The target is a DUF2018 domain-containing protein from Helicobacter.

Target sequence: MEILEGDPIGRWEEIVFAANKGIVSRELQRLIEYIAICEILIEDERLEEKLQKVLKALQYDERIKELVRKNKNDIVIASMANILSQNE

Starting minibinder: SSEAVRKIAEFLERNPGSADAMAEALAEDAEFGKNFRLERIPGIPNVVKATVTADGQPFDVYLADSPKRPRVDVIIAFDGEPAGEFRVEI

Modelled complex:
Amino acid sequence: MEILEGDPIGRWEEIVFAANKGIVSRELQRLIEYIAICEILIEDERLEEKLQKVLKALQYDERIKELVRKNKNDIVIASMANILSQNE
Amino acid sequence: SSEAVRKIAEFLERNPGSADAMAEALAEDAEFGKNFRLERIPGIPNVVKATVTADGQPFDVYLADSPKRPRVDVIIAFDGEPAGEFRVEI
């Protein structure tokens, strides 16, 4: 077992740079497709103004900052696990 | 704490299986199963996220089935920060 320390995005980058190009390509494509789907839903549900309010709130609202941080880290850690599971 | 991470890791190493089987074992444990949650990761069907209790604190355990090997890759996180990473051979 390896004890991890430090920034989740930094550890994710290390895993990405060490992984097979095919694995990385598929993961990047998966993330882009997920963003594309989210953008379609934002438009369909007419959430553009709400999204802009959240983006602005990231500059000063500690609750929003913390929610976004945790969600970002969740996405990153799941991506790390997905990449690692595909390694030989 | 690193002790809590070690406890979860040792438990999983003693209970090898698929990601789903290991999550079930965690859910059934008297300590780890307190306030247990299981979530699927959107777009990644081979990865599940189990939230467990260790030493009175919540930990997130990401369990990823390998598509080609009898192996699960595990990442343990605390408060959104990765704290441990290892593999369990089946």
């Amino acid at each position: 077992m390896e004890i991890l320390e430090g920034d989740p995005i930094g550890r994710w980058e290390e895993i990405v740079f060490a992984a097979n190009k095919g694995i990385v390509s598929r993961e990047l494509q998966r993330l882009i497709e997920y963003i594309a789907i989210c953008e379609i839903l934002i438009e369909d549900e007419r959430l553009e103004e709400k999204l802009q309010k959240v983006l602005k709130a990231l500059q000063y609202d500690e609750r929003i900052k913390e929610l976004v941080r945790k969600n970002k880290n969740d996405i990153v850690i799941a991506s790390m696990a997905n990449i690692l599971s595909q390694n030989e | 704490s690193s002790e809590a991470v070690r406890k979860i890791a040792e438990f999983l190493e003693r209970n090898p299986g698929s990601a789903d089987a290991m999550a079930e074992a965690l859910a059934e444990d008297a300590e780890f199963g307190k306030n247990f949650r299981l979530e699927r990761i959107p777009g990644i069907p081979n990865v599940v996220k189990a939230t467990v209790t260790a030493d009175g604190q919540p930990f997130d355990v990401y369990l990823a089935d390998s598509p080609k090997r009898p192996r699960v890759d595990v990442i343990i996180a605390f408060d959104g920060e990765p704290a441990g990473e290892f593999r369990v051979e089946i």

All structures and outcomes here are predictions from computation, and none has been checked by experiment.

With the starting binder as the template, what happens on changing its Lys49 to Asp, Arg71 to His and Asp73 to Ser? On the target, Lys49 forms a salt bridge with Asp74, Arg71 hydrogen-bonds to the Leu84 and Asn87 backbone, and Asp73 rests against Leu84 and Ser85.

Prediction: The design underperforms badly in silico. Asp49 loses contact, His71 only grazes Ser85, and Ser73 keeps Ser85 alone. Shorter side chains and an acid near Asp74 are plausible causes, though their shares cannot be separated.

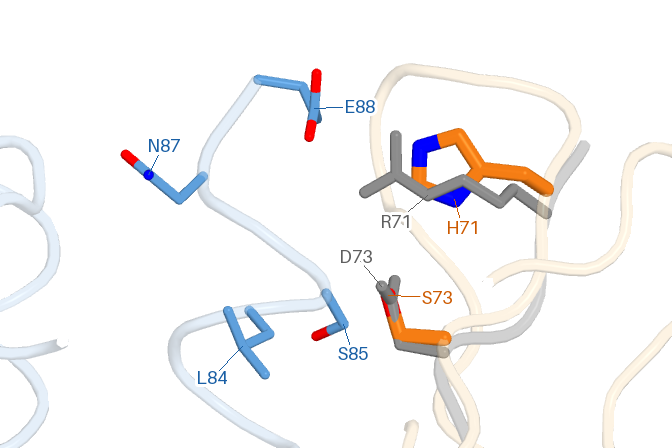
Arg71 to His and Asp73 to Ser near target Leu84, Ser85 and Asn87, with old side chains gray, new ones orange and target residues blue. Only one of the repeated predictions is pictured each time, with dashes for its possible hydrogen bonds; the description keeps to bonds found in a majority of the models.

What about Ala83 to Lys, in the binder's fifth strand? The alanine makes a backbone hydrogen bond with target Leu4.

Prediction: Predicted binding is unchanged. The bond persists, probably because it needs no particular side chain.

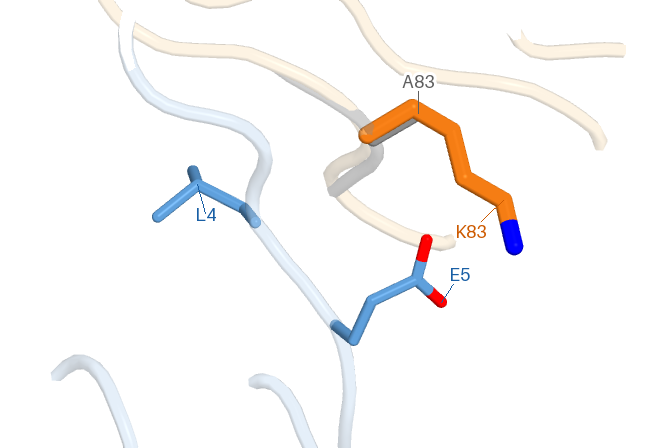
Ala83 to Lys beside target Leu4 and Glu5.

How do Tyr62 to Thr, Ser66 to Arg and Glu85 to Lys fare together? Tyr62 hydrogen-bonds to target Asp74 and touches Ile77 and Ala78; Ser66 bonds to the target's Ser85 backbone. Glu85 pairs with target Arg11, touches Leu4 and Leu84, and bonds backbone to backbone with the like-charged Glu2.

Prediction: Predicted affinity is much lower. Arg66 reaches the target's tail and Lys85 trades Arg11 for a salt bridge with Glu2, but Thr62 retains only Ile77. Losing the tyrosine's reach may outweigh the new polar contacts.

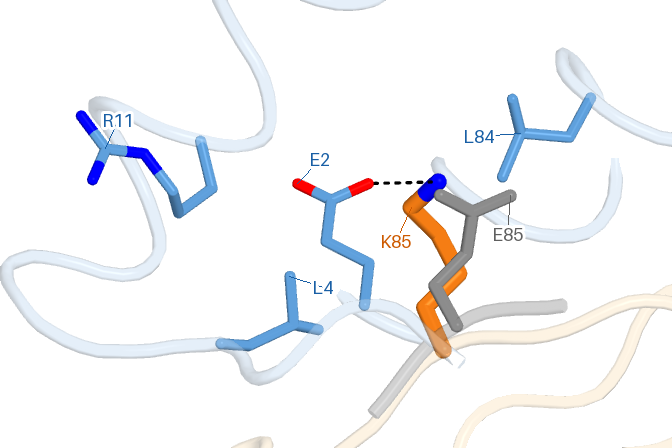
Glu85 to Lys among target Glu2, Leu4, Arg11 and Leu84.

Suppose we change Lys49 to His, Arg71 to Glu and Glu81 to Gly? The first two hold target Asp74 and the tail backbone, while Glu81 touches target Pro8 and forms a salt bridge with Arg69.

Prediction: The predicted effect is strongly negative, and the binder shifts position. His49 and Glu71 make no lasting contact, while Gly81 bonds to Arg69 through its backbone. Several polar anchors vanish at once, which may explain the movement.

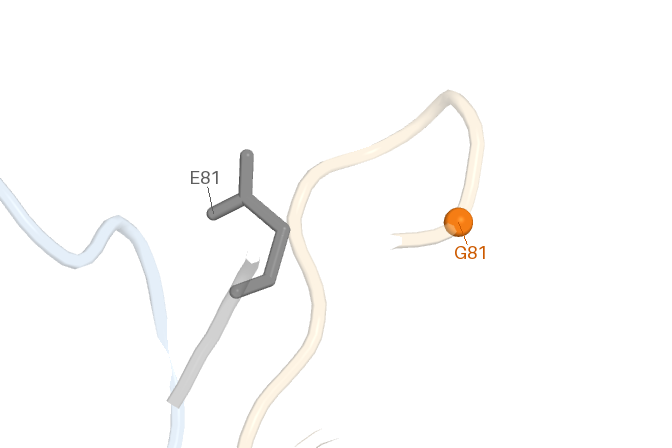
Glu81 to Gly, with the old binder overlaid on the new pose and no target residue near enough to draw.

Does Val5 to Ile matter? This valine, in the binder's first helix, leans on target Met1.

Prediction: Predicted affinity holds level. Ile5 has no stable target contact, suggesting that this touch contributes little.

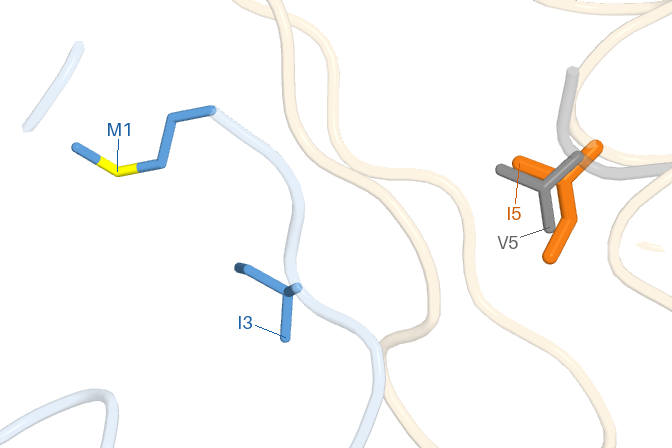
Val5 to Ile near target Met1 and Ile3.

What follows from Arg71 to Leu, Glu85 to Tyr and Phe86 to Pro? Arg71 holds the target's tail, Glu85 engages its Glu2, Leu4, Arg11 and Leu84, and Phe86 lies against its Met1.

Prediction: Predicted binding is sharply reduced. Leu71 and Pro86 disengage, and Tyr85 keeps all but the Arg11 salt bridge. Leucine cannot supply arginine's hydrogen bonds, and proline may distort the strand; either could contribute.

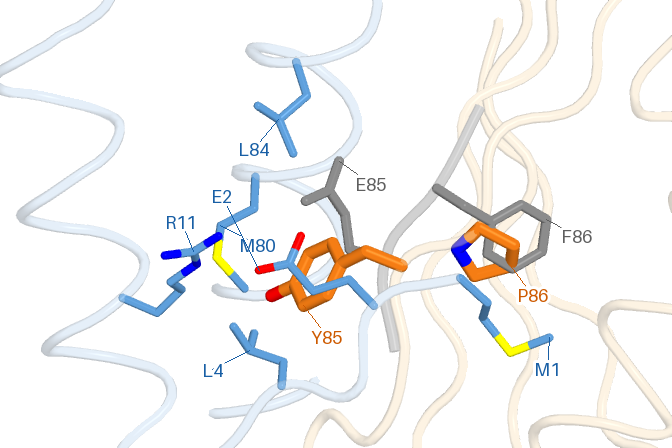
Glu85 to Tyr and Phe86 to Pro near target Met1, Glu2, Leu4 and Arg11.

What does reversing one charge, Glu81 to Arg, do? The glutamate contacts target Pro8 and pairs with target Arg69.

Prediction: The design performs like the template in silico. Arg81 hydrogen-bonds to the target's Gly6 backbone instead, so the salt bridge appears replaceable.

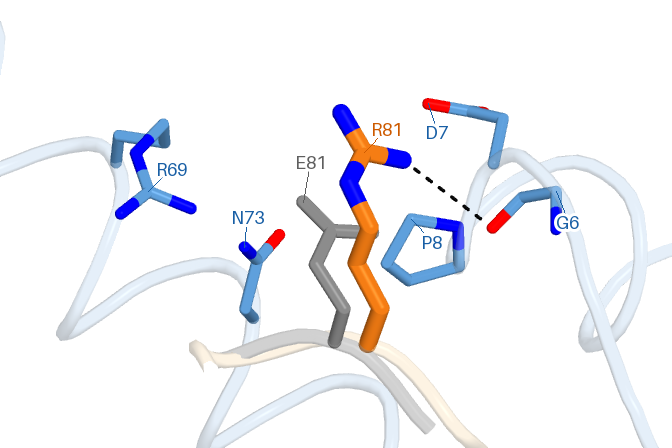
Glu81 to Arg near target Gly6, Pro8 and Arg69.

And its neighbor, Pro82 to Leu? This fifth-strand proline sits against target Leu4, Pro8 and Ile77.

Prediction: Predicted affinity is higher, and this design becomes the template. Leu82 keeps those partners, adds Arg11 and Met80, and forms a backbone hydrogen bond with Gly6. Leucine probably fills this largely hydrophobic pocket more fully, and it has the backbone NH that proline lacks.

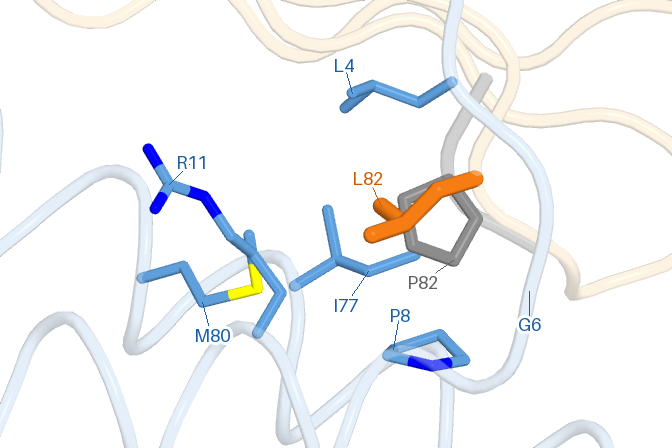
Pro82 to Leu among target Leu4, Gly6, Pro8, Arg11, Ile77 and Met80.

How does the template respond to Gly80 to Tyr, Leu82 to Phe and Glu85 to Asp? Gly80 bonds through its backbone to target Asn73, Leu82 occupies the pocket, and Glu85 engages target Glu2, Leu4 and Arg11.

Prediction: In silico, it underperforms by a wide margin. The pose moves, Tyr80 meets target Lys70, and Phe82 and Asp85 lose their hold. The aromatic rings may be too bulky here, but no substitution is tested alone.

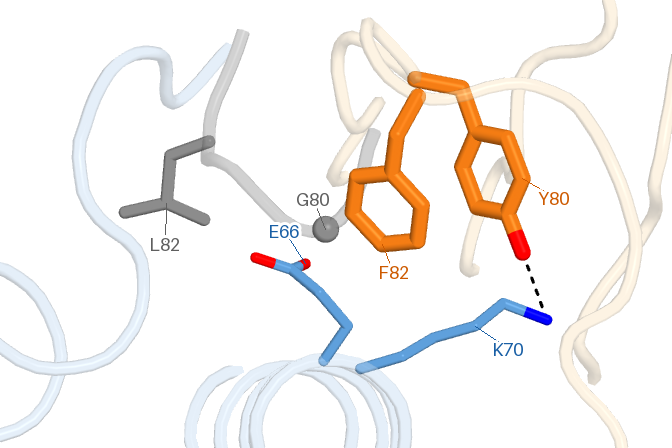
Leu82 to Phe and Gly80 to Tyr near target Glu66 and Lys70, with the old binder overlaid on the new pose.

Where do Pro67 to Leu, Gly84 to Ala and Glu85 to Ile lead? Loop residue Pro67 touches target Gln86, Gly84 brushes Glu2 through Leu4, and Glu85 still lies between Glu2 and Arg11, against Leu4.

Prediction: Predicted binding is improved, giving a new template with all three substitutions. Leu67 gains a backbone bond with target Ser85, and the binder's Lys68 and Arg69 now meet the tail. Ala84 still makes only glancing contact. Ile85 gives up Arg11 but keeps Leu4 and the Glu2 backbone bond. A freed loop NH, a strand-favoring isoleucine and less repulsion from Glu2 could each help.

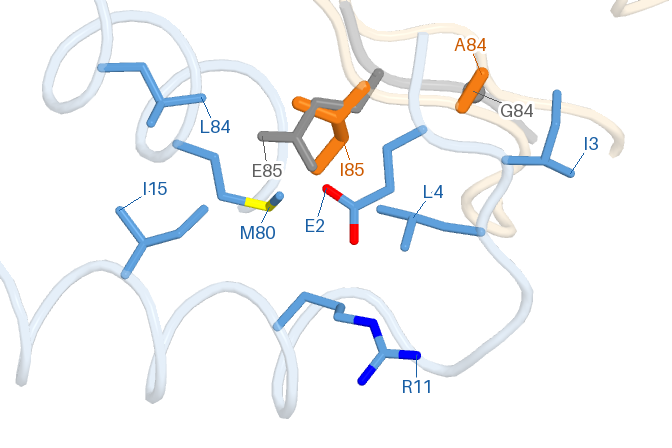
Glu85 to Ile and Gly84 to Ala beside target Glu2, Ile3, Leu4 and Arg11.

What comes of Gly43 to Gln? This loop glycine only skims target Arg30.

Prediction: The predicted effect is neutral. Gln43 hydrogen-bonds to Arg30 and presses against it and Tyr34, yet these added contacts bring no evident gain.

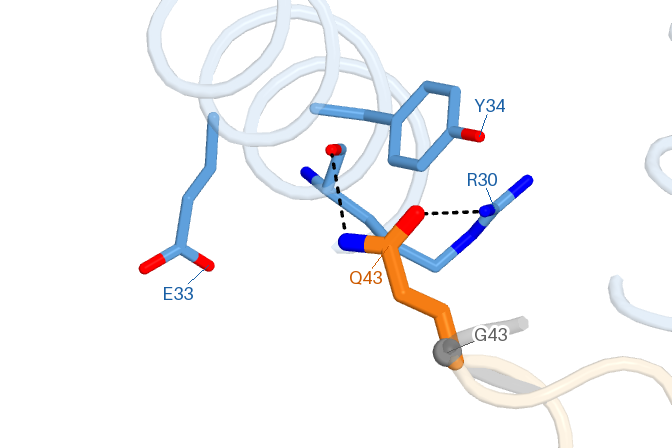
Gly43 to Gln near target Arg30, Glu33 and Tyr34.

How about Leu67 to Glu? The leucine's contact is its backbone bond with target Ser85.

Prediction: Predicted binding stays about the same. Glu67 keeps that bond and touches Gln86, although neighboring tail contacts loosen. The backbone seems to matter more than the side chain here.

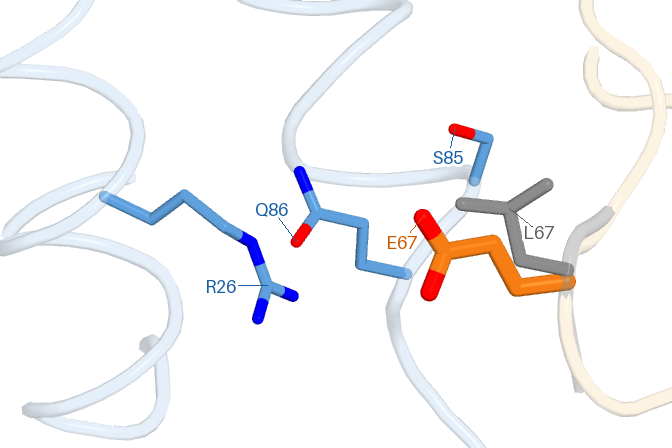
Leu67 to Glu near target Arg26, Ser85 and Gln86.

What is the effect of Ala64 to Val, in the binder's third strand? The alanine faces Ala81 on a target helix.

Prediction: Predicted affinity is far lower. Val64 touches both Ala81 and Ser85, but the binder's Arg69, Arg71 and Asp73 lose contacts with target Glu88, Asn87 and Leu84, respectively. The branched side chain probably wedges apart closely fitting surfaces.

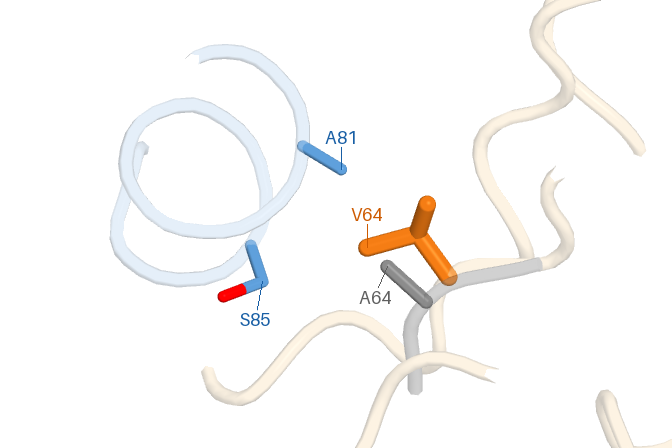
Ala64 to Val facing target Ala81 and Ser85.

Does Lys68 to His change anything? This loop lysine lies along target Gln86 and Asn87.

Prediction: In silico, the design matches the template. His68 bonds to the Gln86 backbone and touches Glu88, while the binder's Arg69 and Arg71 lose polar contacts with the tail. Gains and losses may cancel.

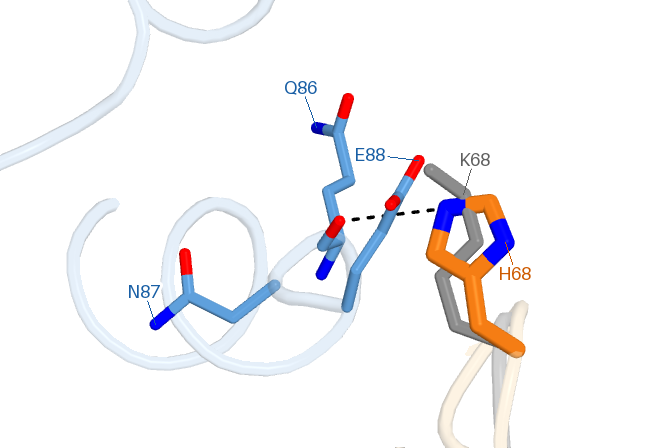
Lys68 to His beside target Gln86, Asn87 and Glu88.

What if we combine Ile44 to Leu, Lys49 to His and Phe86 to Val? On the target, Ile44 touches Arg30, Ala78 and Asn82, Lys49 pairs with Asp74, and Phe86 covers Met1.

Prediction: Predicted binding is greatly reduced. Leu44 and Val86 keep their partners, but His49 scarcely reaches Asp74, and the binder's Asp60 now sits near that acid. Losing the positive charge is a likely, though unisolated, cause.

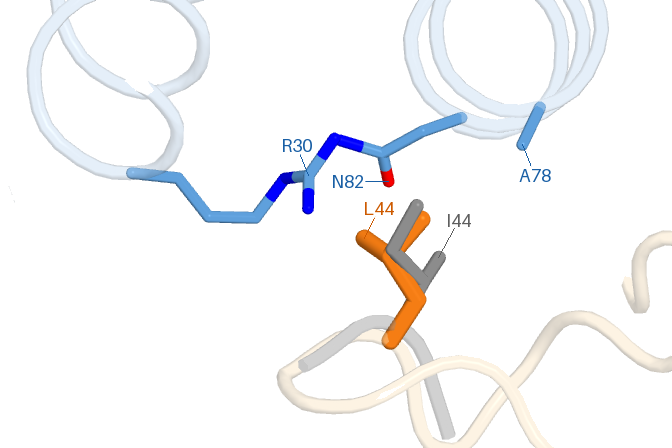
Ile44 to Leu near target Arg30, Ala78 and Asn82.

And Ile44 to Leu alone, at that same loop contact with target Arg30, Ala78 and Asn82?

Prediction: Predicted affinity is essentially unchanged. Leucine keeps the same partners, which points to position 49, position 86 or the combination as the source of the preceding loss.

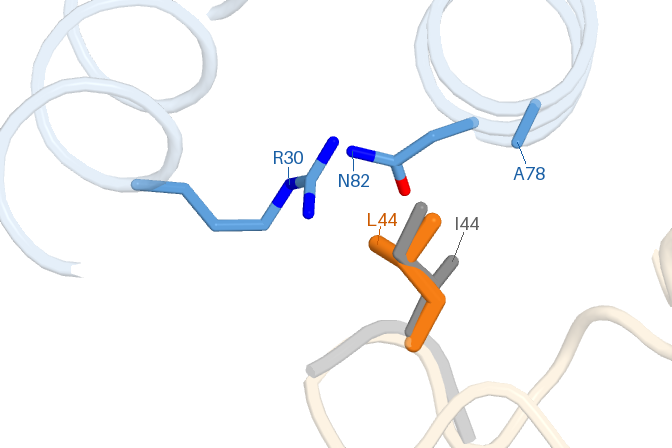
Ile44 to Leu on its own, beside target Arg30, Ala78 and Asn82.

The best design carries Pro67 to Leu, Pro82 to Leu, Gly84 to Ala and Glu85 to Ile. It outperforms the starting binder in silico, with a confidently modelled interface.

Final binder: SSEAVRKIAEFLERNPGSADAMAEALAEDAEFGKNFRLERIPGIPNVVKATVTADGQPFDVYLADSLKRPRVDVIIAFDGELAAIFRVEI

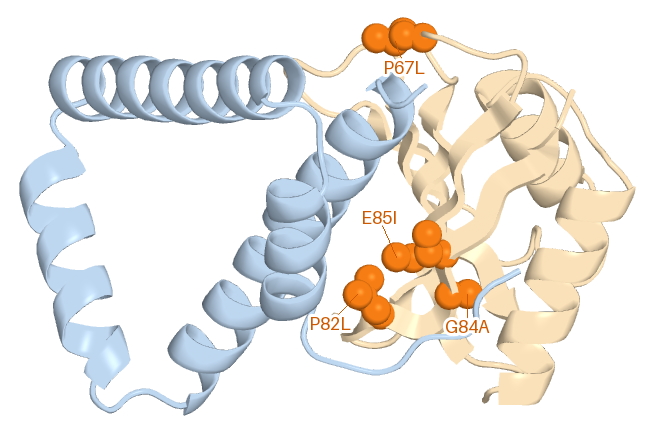
The final complex, with the target pale blue, the binder pale orange and side chains that differ from the start as orange spheres.

What, then, does this target want? The predictions favor a binder strand whose backbone pairs with target Glu2, Leu4 and Gly6, with leucine at binder position 82 filling the adjacent pocket and isoleucine accepted at 85. Against the target helix bearing Ile77 and Ala81, the favored design keeps hydrophobic Ile75, the ring of Tyr62 and, most clearly, a small alanine at 64. At 67, a backbone NH free to bond with target Ser85 appears useful.

The predictions also favor keeping Lys49 opposite target Asp74 and Arg71 beside the tail backbone, although both were only replaced alongside other residues. Binder positions 5, 43, 44, 68, 81 and 83 tolerate the single substitutions tried. Avoid extra bulk at 64, be wary of aromatics at 80 and 82 or proline at 86, and do not expect added contacts alone to raise predicted affinity.